The target was cofilin from Chytridiomycetes.

Target sequence: MTTFFHFKGCSCGVTVNDSAIEAYQELKIKKKFRFITFRLSQDFKEIQIDKTVEKGEYADFVSALPADDCRYAVFDFAYDFPGSEVQRTKILFYVWSPDGAKIKQKMLYAASKDALRKKLDGTYTEIQCTDSSEVSYETVLEKVLRATS

Starting minibinder sequence: QEEEIIEFLEEFDIEEFARYPNYRKGMLDFIKKQINRSKNKENKKRLKKILKRAKRVIKRIEREREREREREQ

Computed backbone of the complex, before any changes:
């Protein structure tokens, strides 16, 4: 059995497509997108944009996560903070790894996460989720409030 | 399911994967997650063996890289 992947000549492993980094900056700085999903290329050498969504609610984001495949995502998460009339926003980084995804994909997404995360500066916290309960607005809000206070 | 995951990890080329610094923590975290989710004593034992081997491989590779840097000075 030769190598598991074709990483010959690659010093760091997976790369991040420049368009994915540019889209993130448009979400972060220009607020152009409400959320972005990312995927690994079929040969697992590159992280690419999957979807960019300018307007959508949290439920639209949850619906965009496939039951049988992994994704990374960023969401510009808006929430109410007690004692404030103005909603706060935090950019959250998600690792979506559902039980229905292939084992190889789950491992590769777990392993490739840091390559993407270090290109996505300014994310508030990381959400690891495997089902709709773990990614639900209420569950994520609890984690955000716990980290804020 | 769990047996398929363990068989995948037992055949997995940890040495090749661990050469890439970006993958080391994520690989260990994946294995730890499987240990925590398992309800079968024997399967936990197999997963803990895999985790130990992965940690040893990573430590050896990190030492080899440190020795190479020292020789280049």
């Amino acid at each position: 059995m030769t190598t598991f992947f074709h990483f010959k000549g690659c010093s760091c492993g997976v790369t991040v497509n420049d368009s994915a980094i540019e889209a993130y900056q448009e979400l972060k700085i220009k607020k152009k997108f409400r959320f972005i999903t990312f995927r690994l290329s079929q040969d697992f050498k590159e992280i690419q944009i999957d979807k960019t969504v300018e307007k959508g609610e949290y439920a639209d984001f949850v619906s965009a996560l496939p039951a049988d495949d992994c994704r990374y995502a960023v969401f510009d998460f808006a929430y109410d903070f007690p004692g404030s009339e103005v909603q706060r926003t935090k950019i959250l980084f998600y690792v979506w790894s559902p039980d229905g995804a292939k084992i190889k994909q789950k491992m590769l997404y777990a392993a490739s996460k840091d390559a993407l995360r270090k290109k996505l500066d300014g994310t508030y916290t990381e959400i690891q989720c495997t089902d709709s309960s773990e990614v639900s607005y209420e569950t994520v809000l609890e984690k955000v409030l716990r980290a804020t206070s | 399911q769990e047996e398929e995951i363990i068989e995948f990890l037992e055949e997995f080329d940890i040495e090749e994967f661990a050469r890439y610094p970006n993958y080391r923590k994520g690989m260990l975290d994946f294995i730890k997650k499987q240990i925590n989710r398992s309800k079968n004593k024997e399967n936990k034992k197999r997963l803990k063996k895999i985790l130990k081997r992965a940690k040893r491989v990573i430590k050896r590779i990190e030492r080899e890289r440190e020795r190479e840097r020292e020789r280049e000075q």

Every structure and every effect on binding described here was predicted by computer, and none was measured.

## Phenylalanine at position 26

The first mutant, p.Gly26Phe in the binder's third helix, was predicted to bind far worse than the starting design. Gly26 had just grazed the target's helical residues Ala110 and Ala111, and with phenylalanine there the binder could not be placed reliably. Glycine has no side chain, so it probably allowed a close approach that a ring obstructed.

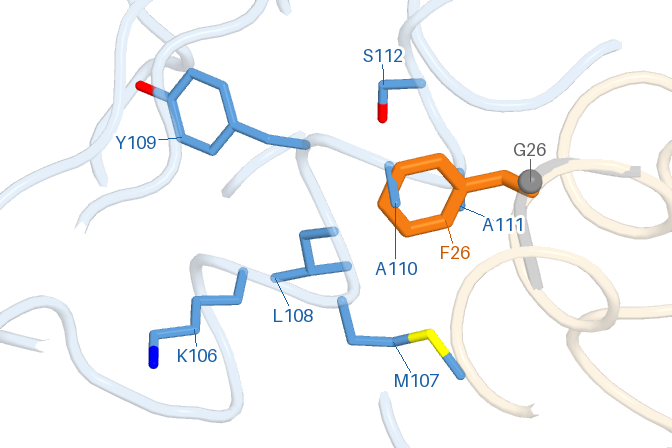
Mutant p.Gly26Phe laid onto the earlier pose, with the old residue gray, the new side chain orange and target residues, including Ala110 and Ala111, blue. Dashes in these pictures mark polar contacts in a single prediction; the text follows the consensus of the predictions, so the two can differ.

## Lysine at position 27

With p.Met27Lys, one residue further along, computed binding went down sharply. The binder's methionine had rested against target Met107, whereas the mutant found no convincing docked arrangement. Lysine is similarly long and flexible, but burying its charge against a nonpolar partner was likely too costly.

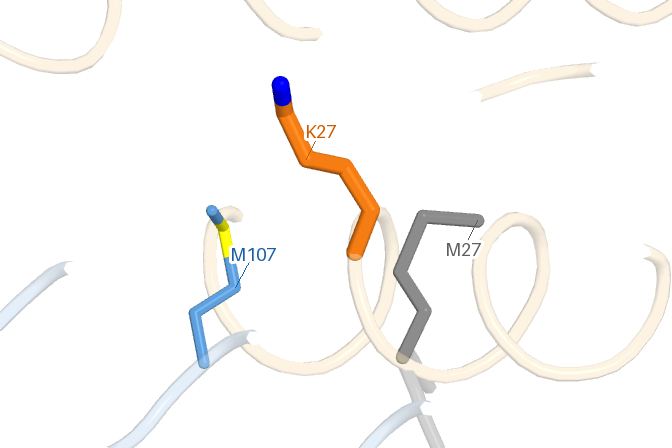
The p.Met27Lys replacement beside target Met107.

## Glutamine at position 4

In the first helix, p.Glu4Gln left predicted binding essentially unchanged. Both side chains only brushed target Ile103, suggesting that the negative charge mattered little here. The replacement was not kept.

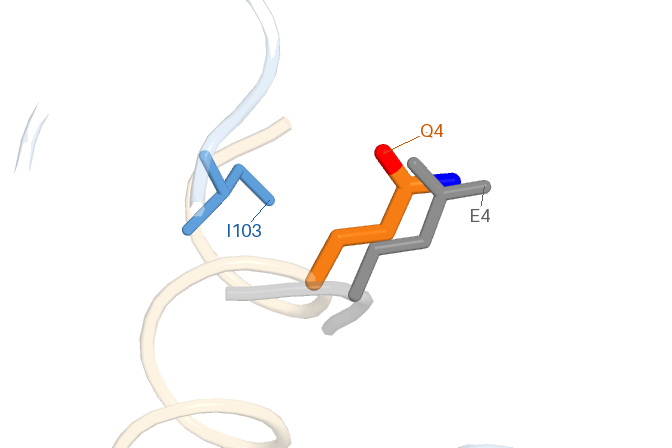
The p.Glu4Gln replacement with target Ile103.

## Aspartate at position 23

The third-helix mutant p.Tyr23Asp greatly underperformed the starting design in silico. Tyr23 had lain against target Gly13, Val14, Ala111 and Ser112 and formed a hydrogen bond to the Val14 backbone, bridging a loop and a helix. With aspartate, no dependable complex emerged. A short, charged side chain presumably could not cover this uncharged surface as the ring had.

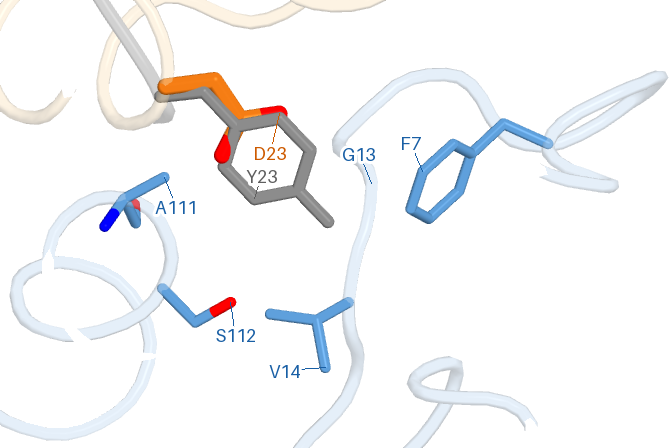
Mutant p.Tyr23Asp laid onto the earlier pose, near target Gly13, Val14, Ala111 and Ser112.

## Tryptophan at position 8

Predicted binding stayed about level with p.Phe8Trp, in the first helix. Tryptophan met target Ile103, Lys104 and Met107 as phenylalanine had, but the binder shifted. Its Tyr23 gained contact with target Leu108 and a hydrogen bond to the target's Phe44 backbone while losing its packing against Val14, and binder Phe30 parted from target Ala110. These gains and losses may have cancelled out, and Phe8 was retained.

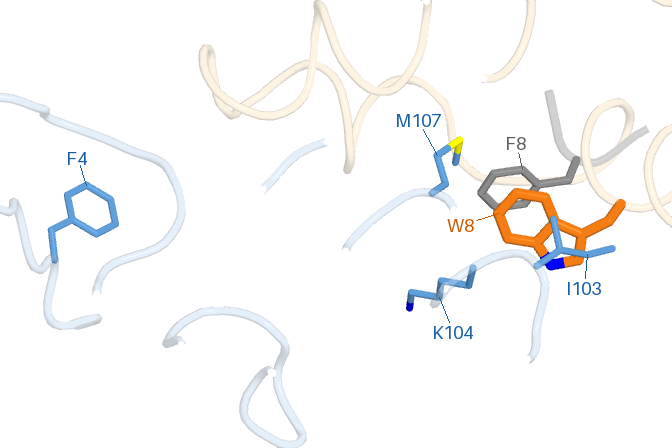
The p.Phe8Trp replacement among target Phe4, Ile103, Lys104 and Met107.

## Isoleucine at position 30

The replacement p.Phe30Ile, in the third helix, made predicted binding much weaker. Phe30 had spread across target Lys106, Met107 and Ala110, and without it the binder's placement became uncertain. Hydrophobicity alone was apparently insufficient, since the shorter, branched isoleucine lacks the reach and flat face of a ring.

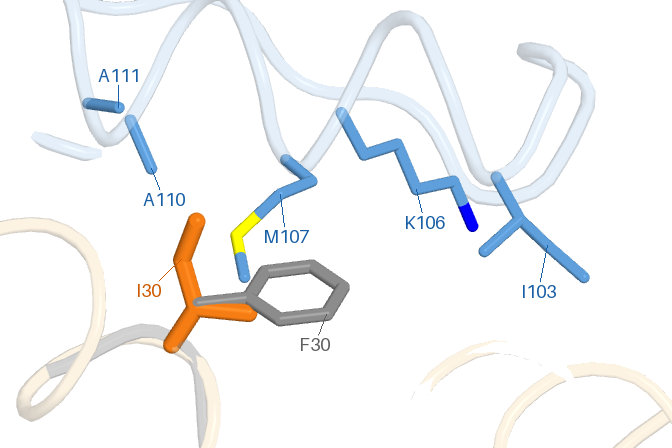
Mutant p.Phe30Ile overlaid on the earlier pose, near target Lys106, Met107 and Ala110.

## Proline at position 15

The second-helix mutant p.Glu15Pro performed about as well as the starting design in silico. Neither residue made lasting contact with the target. Proline often disrupts helices, but it seemed tolerated here, though it brought no benefit and was not adopted.

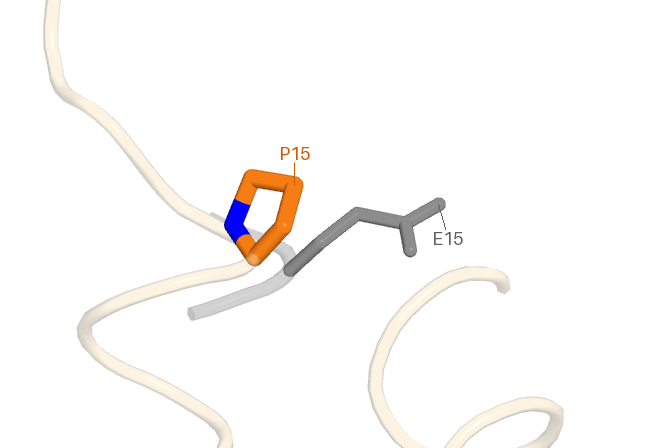
The p.Glu15Pro replacement, with no target residue near enough to be drawn.

## Aspartate at position 16

Next door, p.Glu16Asp made no appreciable difference to computed binding. Glutamate had no consistent target partner, while aspartate lightly touched target Phe5, His6 and Phe7. Such glancing contact probably added too little to matter, and the starting sequence remained the best design so far.

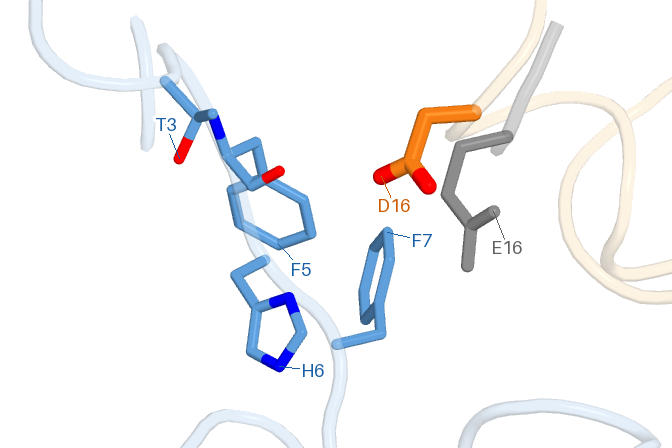
The p.Glu16Asp replacement near target Thr3, Phe5, His6 and Phe7.

## Leucine at position 26

Predicted binding was greatly reduced by p.Gly26Leu. Where glycine had skimmed target Ala110 and Ala111, leucine left the binder without a well-defined position. An aliphatic side chain had now fared like an aromatic one, which supported the inference that there was no room for bulk between these helices.

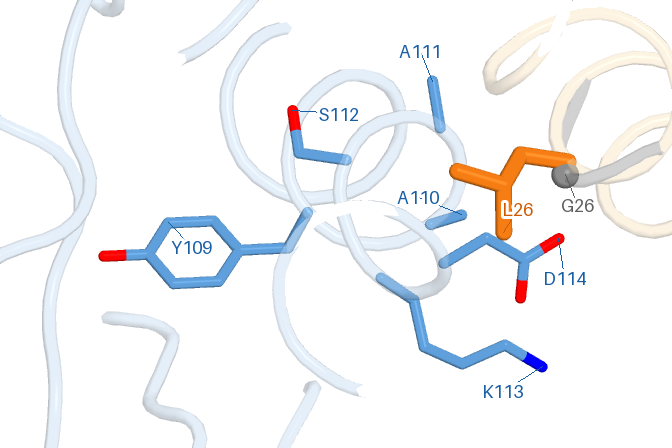
Mutant p.Gly26Leu overlaid on the earlier pose, with target residues Tyr109 through Asp114.

## Phenylalanine at position 33

Further along the third helix, p.Lys33Phe outperformed the starting design in silico. Lysine had made no persistent contact, but phenylalanine settled against Gln128 in a target strand and Thr130 in the adjoining loop. Polar residues also offer carbon surface to a ring, and this added packing seemed to outweigh the loss of contact between binder Tyr20 and target Gly13. The mutant became the best design so far, and Phe33 was carried forward.

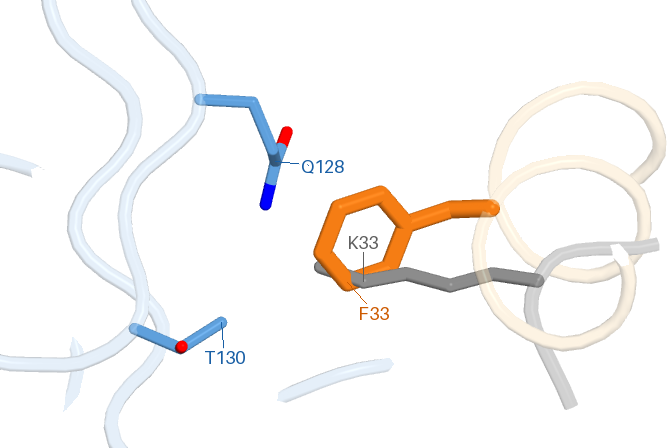
The p.Lys33Phe replacement with target Gln128 and Thr130.

## Glutamine at position 22

Adding p.Asn22Gln, near the start of the third helix, left predicted binding similar to that of the Phe33 design. Asparagine had packed against target Cys12 and hydrogen-bonded to its backbone. Glutamine kept the bond without the packing, and binder Tyr23 gained a hydrogen bond to the backbone of target Val14. The longer amide appeared to be an adequate substitute, but Asn22 stayed.

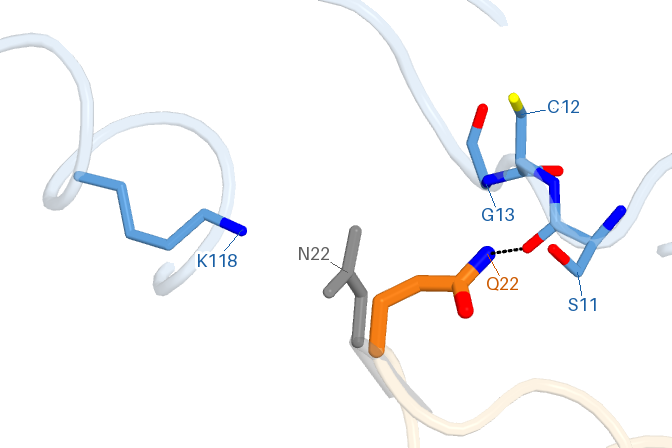
The p.Asn22Gln replacement beside target Ser11, Cys12, Gly13 and Lys118.

## Histidine at position 23

The mutant p.Tyr23His was predicted to bind worse than the best design so far. In that design, tyrosine contacted target Gly13 and Ala111, whereas histidine reached only Ala111. As with aspartate, a smaller and more polar residue seemed unable to span the gap from the target's helix to its loop.

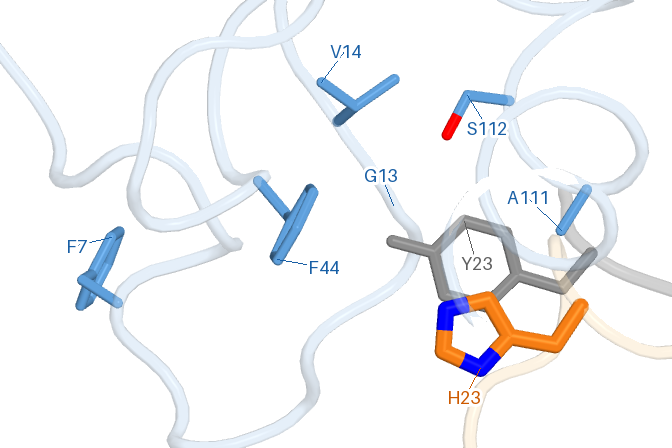
The p.Tyr23His replacement with target residues including Gly13, Val14 and Ala111.

## Leucine at position 29

Computed binding went down with p.Asp29Leu, in the third helix. Aspartate had formed a salt bridge with target Lys113, while leucine found no stable partner, and binder Met27 also lost its contact with target Met107. The added hydrophobic group apparently had nothing to pack against that could repay those losses, so Asp29 was kept.

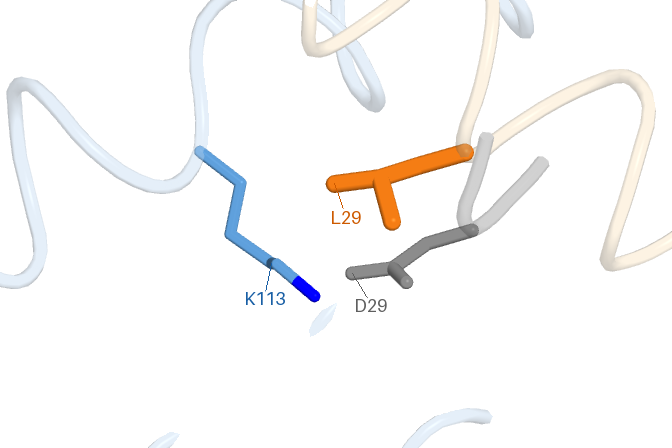
The p.Asp29Leu replacement beside target Lys113.

## Phenylalanine at position 27

With p.Met27Phe, predicted binding was much stronger. The ring lay against target Met107, as methionine had, and the new contacts appeared elsewhere. Binder Tyr20 regained target Gly13, binder Pro21 met target Cys12, and the backbone of binder Asn22 hydrogen-bonded to that of Cys12. Unlike the lysine tried earlier, phenylalanine kept this position nonpolar, and its rigid bulk may have seated the helix better against the target loop. This mutant, carrying Phe27 and Phe33, became the best design so far.

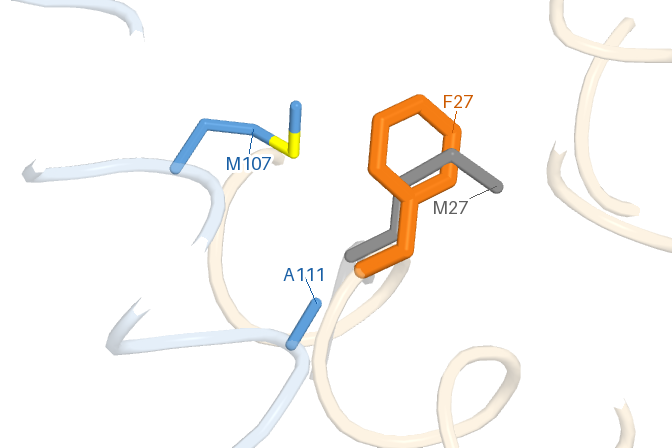
The p.Met27Phe replacement with target Met107 and Ala111.

## Serine at position 21

Made in that new background, p.Pro21Ser underperformed by a wide margin in silico. Proline, at the start of the third helix, had nestled against target Cys12. Serine held no regular contact, and binder Asn22 lost its packing against target Gly13. Proline restricts the backbone, so it may have both supplied contact surface and held its neighbor in position.

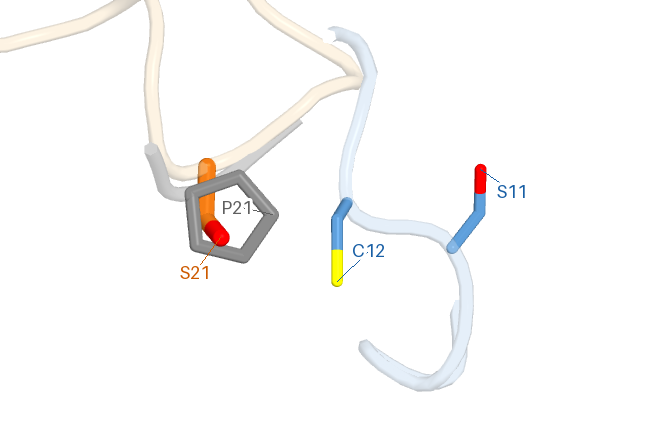
The p.Pro21Ser replacement near target Ser11 and Cys12.

## Phenylalanine at position 22

The replacement p.Asn22Phe reduced predicted binding relative to the best design so far. Asparagine had hydrogen-bonded to the backbone of target Cys12 and Val14 and packed against Cys12 and Gly13. Phenylalanine touched target Gly13 and Ala115 but made none of those bonds. Binder Tyr20 and Pro21 also came away from Cys12, and Tyr20 from Gly13. A new hydrogen bond from binder Arg37 to target Thr130 evidently did not compensate. The loop's exposed backbone probably suited an amide, whether asparagine or glutamine, better than a nonpolar ring.

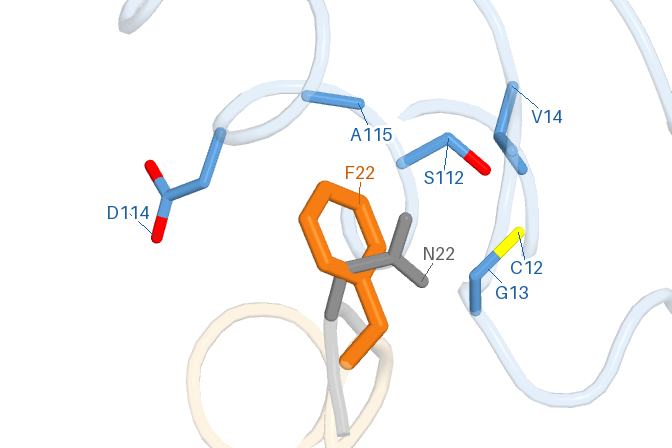
The p.Asn22Phe replacement with target residues including Cys12, Gly13, Val14 and Ala115.

## What the predictions favored

The best design overall combined p.Met27Phe and p.Lys33Phe. It was predicted to bind far better than the starting design, with a confidently modelled interface.

Final sequence: QEEEIIEFLEEFDIEEFARYPNYRKGFLDFIKFQINRSKNKENKKRLKKILKRAKRVIKRIEREREREREREQ

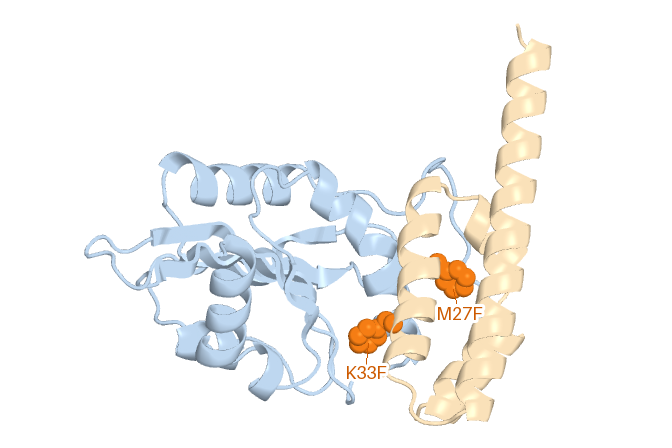
The whole final complex, with the target pale blue, the binder pale orange and the side chains from p.Met27Phe and p.Lys33Phe as orange spheres.

The predictions favored a nonpolar, largely aromatic face against the target helix running through Ile103, Met107 and Ala111. Binder Phe8, Phe12, Phe17, Phe27 and Phe30 surrounded target Met107, while binder Ile5 covered Ile103. Phenylalanine was the best residue tried at positions 27 and 30, and at position 33 it extended the interface to target Gln128.

Against the target loop from Cys12 to Val14, the favored binder residues were a rigid proline at 21, an amide at 22 for hydrogen bonding to backbone, and a tyrosine at 23 reaching across to the helix, with Tyr20 packed alongside. Binder Lys25 and Arg37 formed salt bridges with target Asp114 and Asp99, respectively, though neither was varied. Aspartate was preferred to leucine at position 29, but in the final design it lay near the like-charged target Asp114, leaving its role there less clear.

The changes to avoid, according to the predictions, were bulk at binder Gly26, a positive charge at 27, smaller side chains in place of the rings at 23 and 30, and loss of the proline or amide facing the target loop.